# Fitting a nanobody to an acidic, partly greasy site

A protein surface that mixes carboxylates with hydrocarbon makes two demands on a binder: cover the greasy side chains, and leave the charged ones with water or a polar partner. This site, on a DUF5615 family PIN-like protein from Saprospirales, posed that problem with acidic and aliphatic residues side by side, next to a loop of mostly small ones.

Target sequence: MLRFKLDENFSPSLTLKFKKRGFDAESVLDEKLSGSPDEDIFNICKLENRCLITLDLDFSNIIRFPADQTNGIIVVRPNRPANFEVMQTMTNLLLDQLSKNDPKGCLWILEPHQLRIRKPETE

Starting nanobody: QVQLVESGGGLVQAGGSLRLSCAASGSISSIGLAGWYRQAPGKQREVVATSINPDKSLYADSVKGRFTISRDNDKNTVDLQMNNLKPEDTADYYCRAALVFSESYSEVYWGQGTQVTVSS

Structure prediction before any mutation:
């Protein structure tokens, strides 16, 4: 079962969409983690073995937030103001991609018309 | 002046136990999110345990069942009980905590570290 942590930009109804698709999803709102430093959110997701889903592009910095040490980081980029309809659309796109691909160890950048995936480097 | 002060490190044989303590010195209202980290020689610092609040704690897989993080909000301390220690637990251990001064002001602090050495 894929497990996720959604940032505060994902409403409870959007978190419920993940659960209805069979995912184990939690929100930072449910744990009163809003306002925590990004480093703490990253480490909590790592300890919980949850893929982070966020609108905050700071999490795409692979030096600060190495996704290859985690169950994945997904940065959702609507590229326009994130109203309710936009967030519904982006959430549906993400759920469709998650039915096809496992984000573990990867950084995903999801935009309305493309998904970019940075996979872990092997040595 | 406000700081975090770790204590309790030392040399212990494999299978033994240590209790690390992290105390906030100075005048603070409370401790928020707090955790213990470790850094072995030549390795990156890694998170070991986090106390999100008094009722929820998280642990790295490598220490689950052996380490317990706890806090005492009256004393403003965050402790790490380490049982069944192994040589691979050898590291410098650091406390990190959000220290709350008021409803609208908190800051994150690191301690100076305490060394734990586990001999075989």
């Amino acid at each position: 079962m894929l497990r996720f942590k959604l940032d505060e930009n994902f409403s409870p109804s959007l978190t419920l969409k993940f659960k209805k698709r069979g995912f184990d999803a939690e929100s930072v709102l449910d744990e009163k983690l809003s306002g925590s430093p990004d480093e703490d959110i990253f480490n909590i997701c790592k300890l919980e073995n949850r893929c982070l889903i966020t609108l905050d592009l700071d999490f795409s910095n692979i030096i600060r937030f190495p996704a290859d040490q985690t169950n994945g980081i997904i940065v959702v980029r609507p590229n326009r103001p994130a109203n309710f309809e936009v967030m519904q659309t982006m959430t549906n796109l993400l759920l469709d991609q998650l039915s096809k691909n496992d984000p573990k160890g990867c950084l995903w950048i999801l935009e309305p018309h493309q998904l970019r995936i940075r996979k872990p480097e092997t040595e | 002046q406000v700081q975090l002060v770790e204590s309790g490190g030392g040399l212990v044989q494999a299978g033994g136990s240590l209790r690390l303590s992290c105390a906030a010195s100075g005048s603070i209202s409370s401790i928020g999110l707090a955790g213990w980290y470790r850094q072995a020689p030549g390795k990156q610092r890694e998170v070991v345990a986090t106390s999100i609040n008094p009722d929820k704690s998280l642990y790295a897989d490598s220490v689950k069942g052996r380490f317990t993080i706890s806090r005492d909000n009256d004393k403003n301390t965050v402790d790490l009980q380490m049982n069944n220690l192994k040589p691979e637990d050898t590291a410098d251990y650091y406390c990190r905590a959000a220290l709350v001064f008021s409803e609208s002001y908190s800051e994150v602090y690191w301690g100076q570290g305490t060394q734990v050495t586990v001999s075989s």

Residues are numbered sequentially along each chain, without an antibody numbering scheme. All structures and outcomes here were computed, and none was confirmed by experiment.

In the starting model, the nanobody's K56 formed salt bridges with the target's E26, E31 and E48, although it also lay near the target's like-charged K5. The nanobody's R96 paired with the target's D40, against which binder L33 also rested. Binder V47, I52 and L58 together covered a helical stretch of the target that included N43, I44 and L47. Each variant was built on the best design so far, called the parent, and compared with it.

## CDR3 and the target's loop

The opening replacement was V to Y at position 108, in CDR3. Taken alone, it was predicted to tighten binding. Valine had only grazed the target's P37, whereas tyrosine lay against P37 and D40 and hydrogen-bonded to S36. The longer side chain probably bridged a gap, offering a flat ring to the proline and a hydroxyl to the polar loop. This variant became the parent.

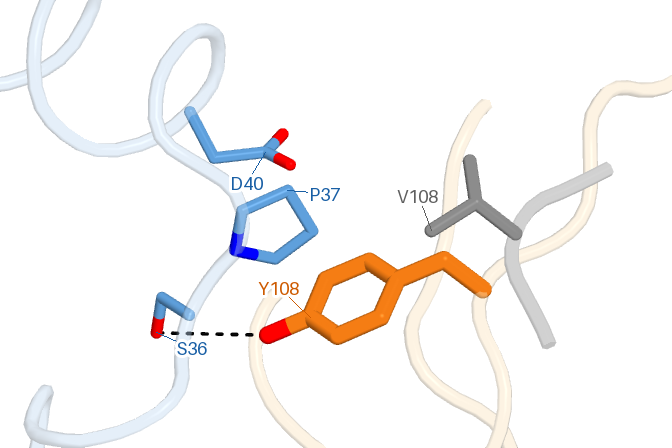
V to Y at position 108 beside target S36, P37 and D40, with the old side chain in gray, the new one in orange and target residues in blue. Here and below, any dashes link polar atoms that lie close in one sampled model; the description keeps to bonds found in a majority of the models.

Next came V to I at position 100, also in CDR3, which was classed as roughly neutral for predicted affinity. Neither side chain made lasting contact with the target, so the extra carbon apparently had nothing to cover. The parent stayed.

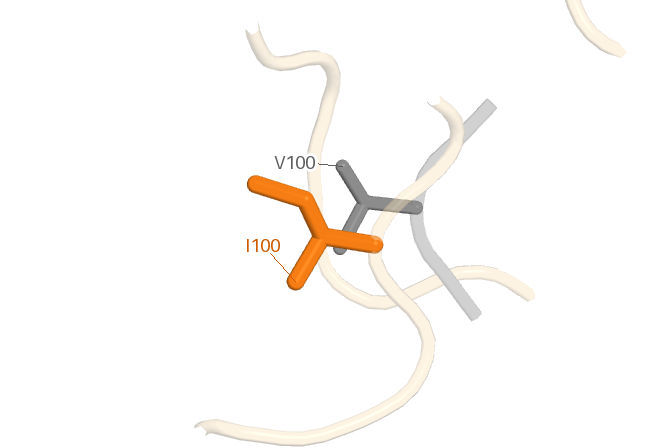
V to I at position 100, with no target residue close enough to draw.

Another variant combined S to D at position 104 with Y back to V at position 108. The modelled interaction suffered. Position 104 stayed clear of the target either way, while valine gave up the hydrogen bond to S36 and the contact with D40. Undoing the earlier gain could explain the result, though a cost from the added negative charge could not be excluded.

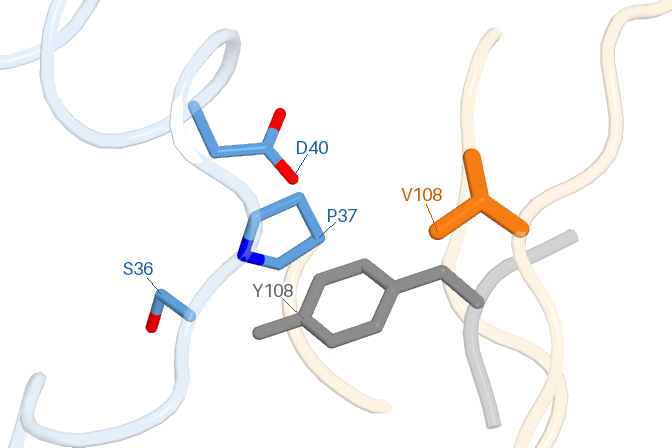
Y to V at position 108, near target S36, P37 and D40.

With S to P at position 57, in CDR2, and Y to D at position 108, the nanobody was expected to bind far less tightly. It had no reliable placement on the target, so its new contacts could not be read. Aspartate would remove the ring and bring a negative charge toward the target's D40. Serine 57 had made no stable contact, but proline could have distorted its backbone. Neither replacement was kept.

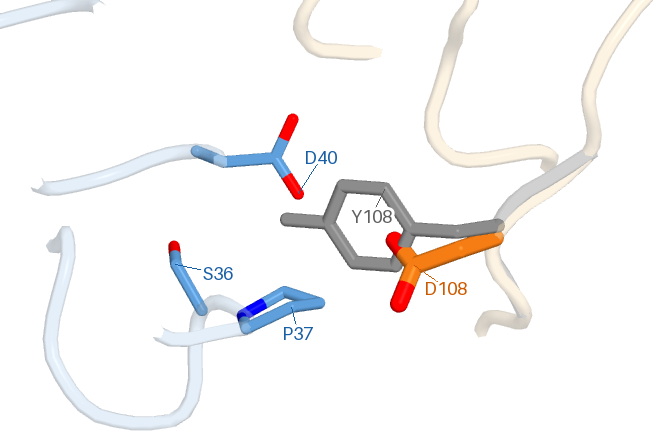
Y to D at position 108, overlaid on the parent's pose near target S36, P37 and D40.

## The CDRs and the helical face

Pairing L to N at position 33, in CDR1, with Y to I at position 108 was strongly affinity-reducing in the prediction, and left the binding mode uncertain. In the parent, binder L33 lay against the target's D40 and I44. Asparagine would cover that isoleucine poorly, and isoleucine at 108 could not hydrogen-bond to S36. The blame could not be divided between them.

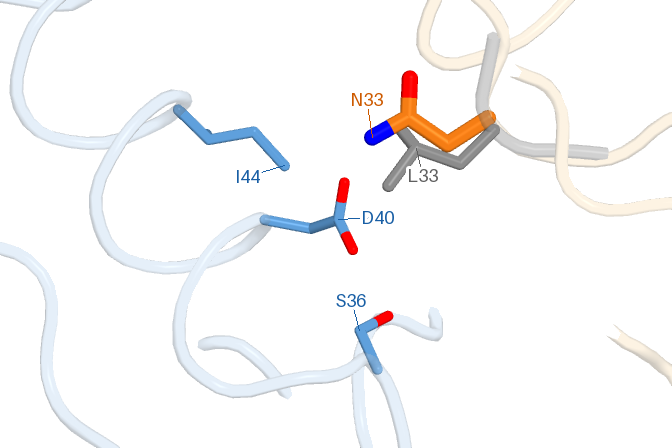
L to N at position 33, overlaid on the parent's pose near target S36, D40 and I44.

The following variant carried L to Y at position 58, in CDR2, and Y to H at position 108. Its computed interaction suffered badly, with no dependable pose. Binder L58 had nestled among the target's I44, L47 and E48, where a rigid ring might not fit. Histidine kept a ring at 108, but a smaller, more polar one. Either change could have mattered.

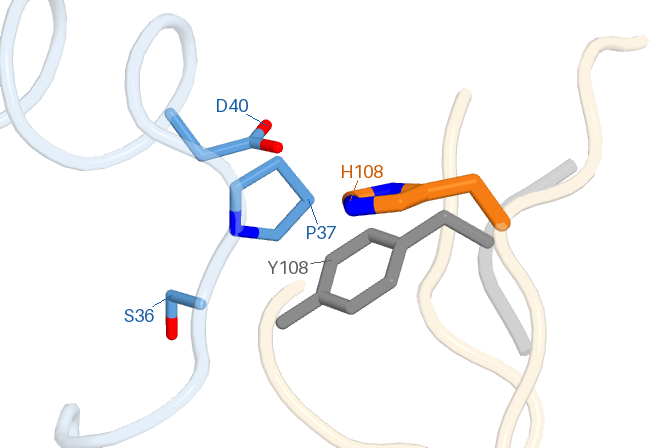
Y to H at position 108, overlaid on the parent's pose near target S36, P37 and D40.

On its own, A to S at position 98, in CDR3, was predicted to leave binding about as tight as the parent's. Neither residue engaged the target consistently, so the new hydroxyl seemed to add nothing. It was not carried forward.

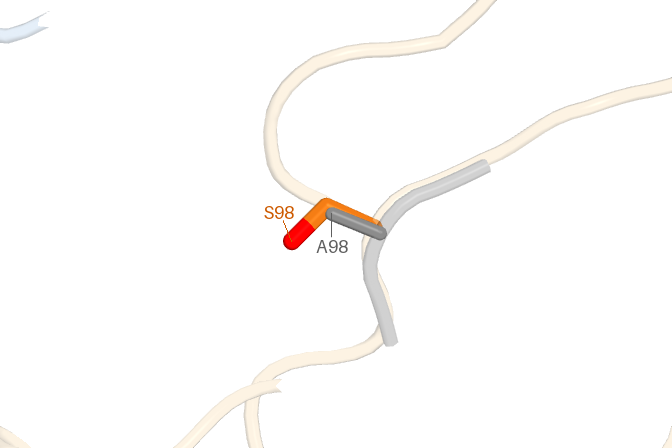
A to S at position 98, with no target residue close enough to draw.

L to Y at position 58 then appeared with Y to R at position 59, a combination computed to reduce affinity sharply. No trustworthy pose emerged. The parent's Y59 only brushed the target's L47, while L58 sat well within the interface. Since Y108 was intact this time, suspicion of tyrosine at 58 grew, although arginine remained a possible cause.

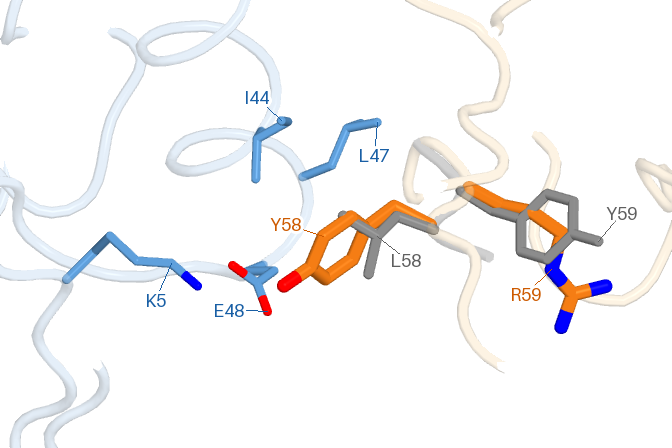
L to Y at position 58 and Y to R at position 59, overlaid on the parent's pose near target K5, I44, L47 and E48.

When Y to F at position 59 accompanied Y to K at position 108, the predicted interaction weakened greatly and the pose became unreliable. Lysine might have seemed a good partner for the target's D40, but a flexible, charged chain would be a poor substitute for a ring against P37. The change at 59 removed only a hydroxyl at the interface's edge.

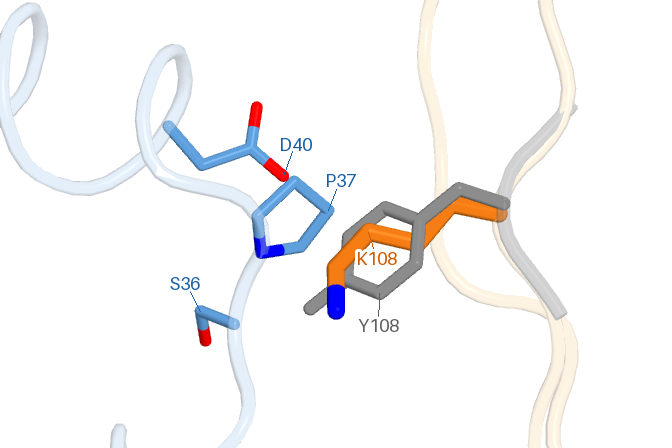
Y to K at position 108, near target S36, P37 and D40.

Taken alone, Y to F at position 59 was expected to bind about as well as the parent, which was retained. Phenylalanine skimmed the target's L47 just as tyrosine had. That pointed to lysine at 108 as the likely cause of the preceding loss.

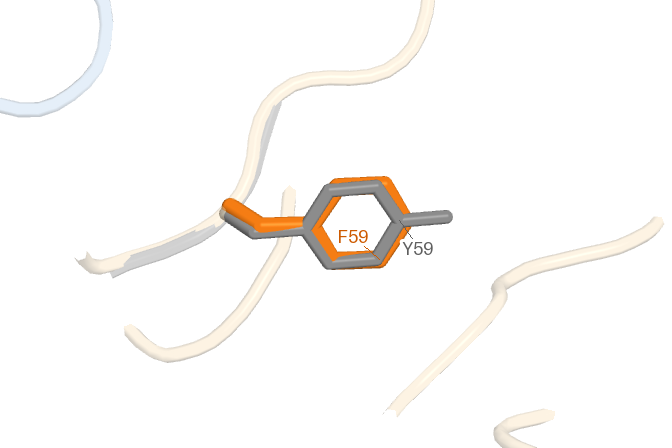
Y to F at position 59, with no target residue close enough to draw.

The single replacement L to K at position 33 was modelled as severely affinity-reducing, without a credible pose. Leucine had touched both D40 and I44 on the target. Burying a charge beside I44 may have cost more than any pairing with D40 could repay, especially as binder R96 already served that aspartate.

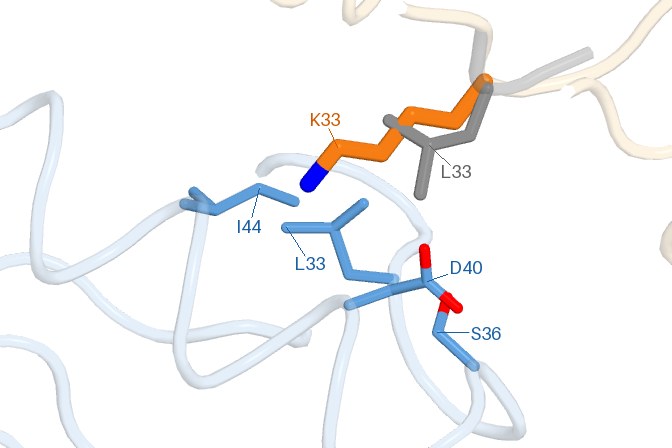
L to K at binder position 33, overlaid on the parent's pose near target L33, S36, D40 and I44.

With L to N at position 58 and Y to R at position 59, the computed interaction suffered. Asparagine stayed against the target's L47 and E48 and hydrogen-bonded to E48, but lost I44, while arginine hardly reached L47. Binder L33 and I52 picked up contact with the target's own L33, and binder T50 with L47, yet these gains evidently fell short. The loss was milder than with Y58 and the same arginine, suggesting that position 58 tolerated a small polar side chain better than a bulky ring.

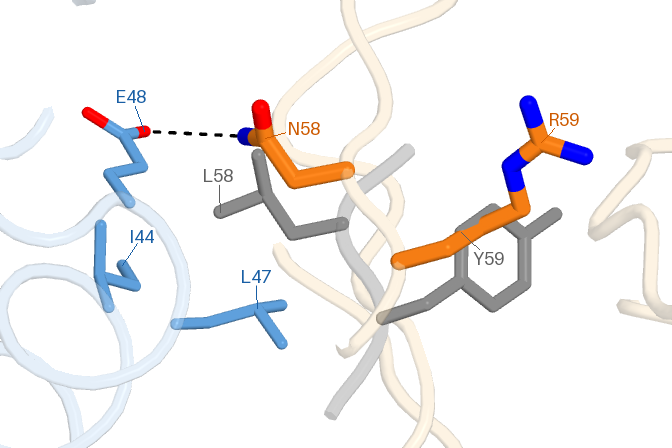
L to N at position 58 and Y to R at position 59, near target I44, L47 and E48.

## Where the target's helix meets its loop

L to W at position 33 came together with Y to F at position 108. This variant was predicted to bind more tightly, and it became the parent. Tryptophan kept the contact with the target's D40, left I44, reached the target's L33 and S36, and hydrogen-bonded to S36. Phenylalanine lay against S36 and P37, without tyrosine's hydrogen bond or D40 contact. Elsewhere, binder Y37 met the target's N43, and binder L58 slipped off I44. Tryptophan plausibly took over as the serine's partner, but neither replacement was tested alone.

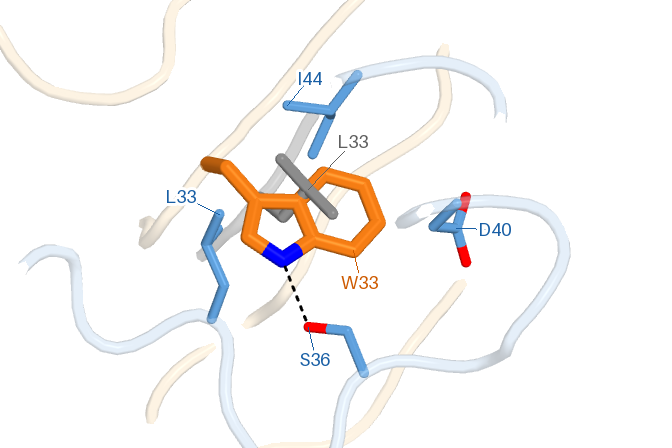
L to W at binder position 33, near target L33, S36, D40 and I44.

W to Y at position 33 followed, and was classed as greatly lowering predicted affinity. With no convincing pose, the reason stayed uncertain. Tyrosine may have matched neither the indole's broad surface and hydrogen-bond geometry nor leucine's compact shape. Being aromatic was apparently not enough, and W33 stayed.

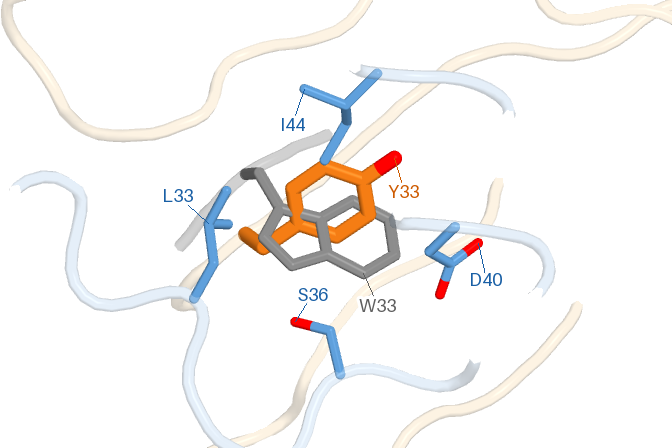
W to Y at binder position 33, overlaid on the parent's pose near target L33, S36, D40 and I44.

Combining T to I at position 50, in CDR2, with F to Y at position 108 benefited the modelled interaction. Threonine had made only glancing contact with the target's I44 and L47, whereas isoleucine sat against both, covering hydrocarbon with hydrocarbon. Tyrosine kept the contacts with S36 and P37, added G35, and hydrogen-bonded to that glycine's backbone. Both replacements were kept, though their contributions could not be separated.

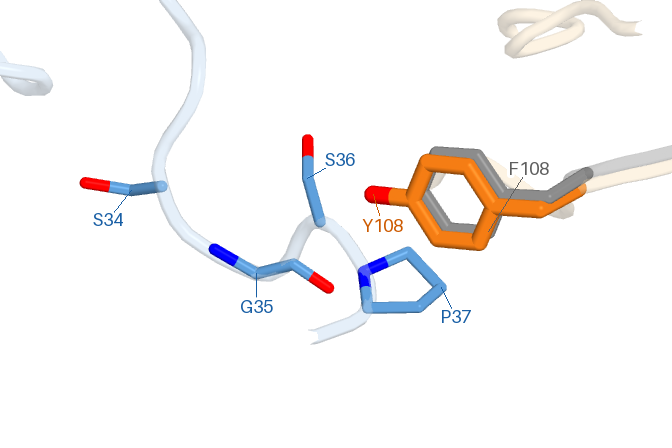
F to Y at position 108, near target S34, G35, S36 and P37.

## What this target wants

That last variant was the best overall. It differed from the start by W33, I50 and Y108, had a confidently modelled interface, and was predicted to bind far better.

Final nanobody: QVQLVESGGGLVQAGGSLRLSCAASGSISSIGWAGWYRQAPGKQREVVAISINPDKSLYADSVKGRFTISRDNDKNTVDLQMNNLKPEDTADYYCRAALVFSESYSEYYWGQGTQVTVSS

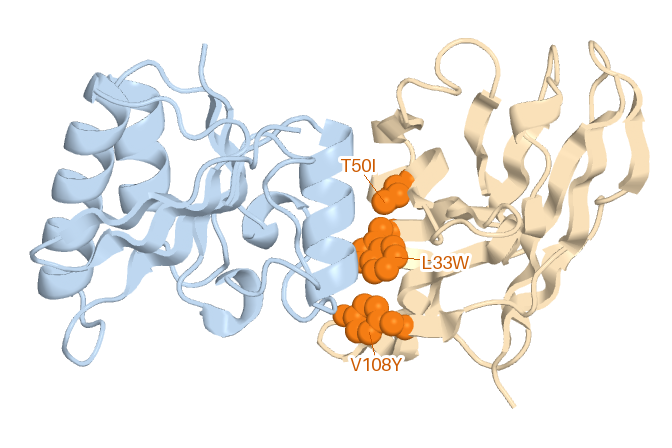
The final complex, with the target in pale blue, the nanobody in pale orange and side chains that differ from the start as orange spheres.

The predictions favored large rings against the target's loop: tyrosine at binder position 108, lying over P37 with its hydroxyl bonded to the loop, and tryptophan at 33, between the target's L33, S36 and D40. Phenylalanine at 108 also served when paired with W33. Over the target's I44 and L47, they favored aliphatic side chains, with I50 and L58 supported by V47 and I52. Binder K56 and R96 met the carboxylates and Y37 hydrogen-bonded to N43, though none of these was varied.

The predictions argued against lysine or tyrosine at 33, and against valine or lysine at 108. Asparagine at 33, tyrosine or asparagine at 58, and aspartate, isoleucine or histidine at 108 also appeared unfavorable, but only in combinations. Conservative changes at 59, 98 and 100 made little difference. Despite the site's acidity, the models preferred close-fitting uncharged side chains to added lysines at the positions tested.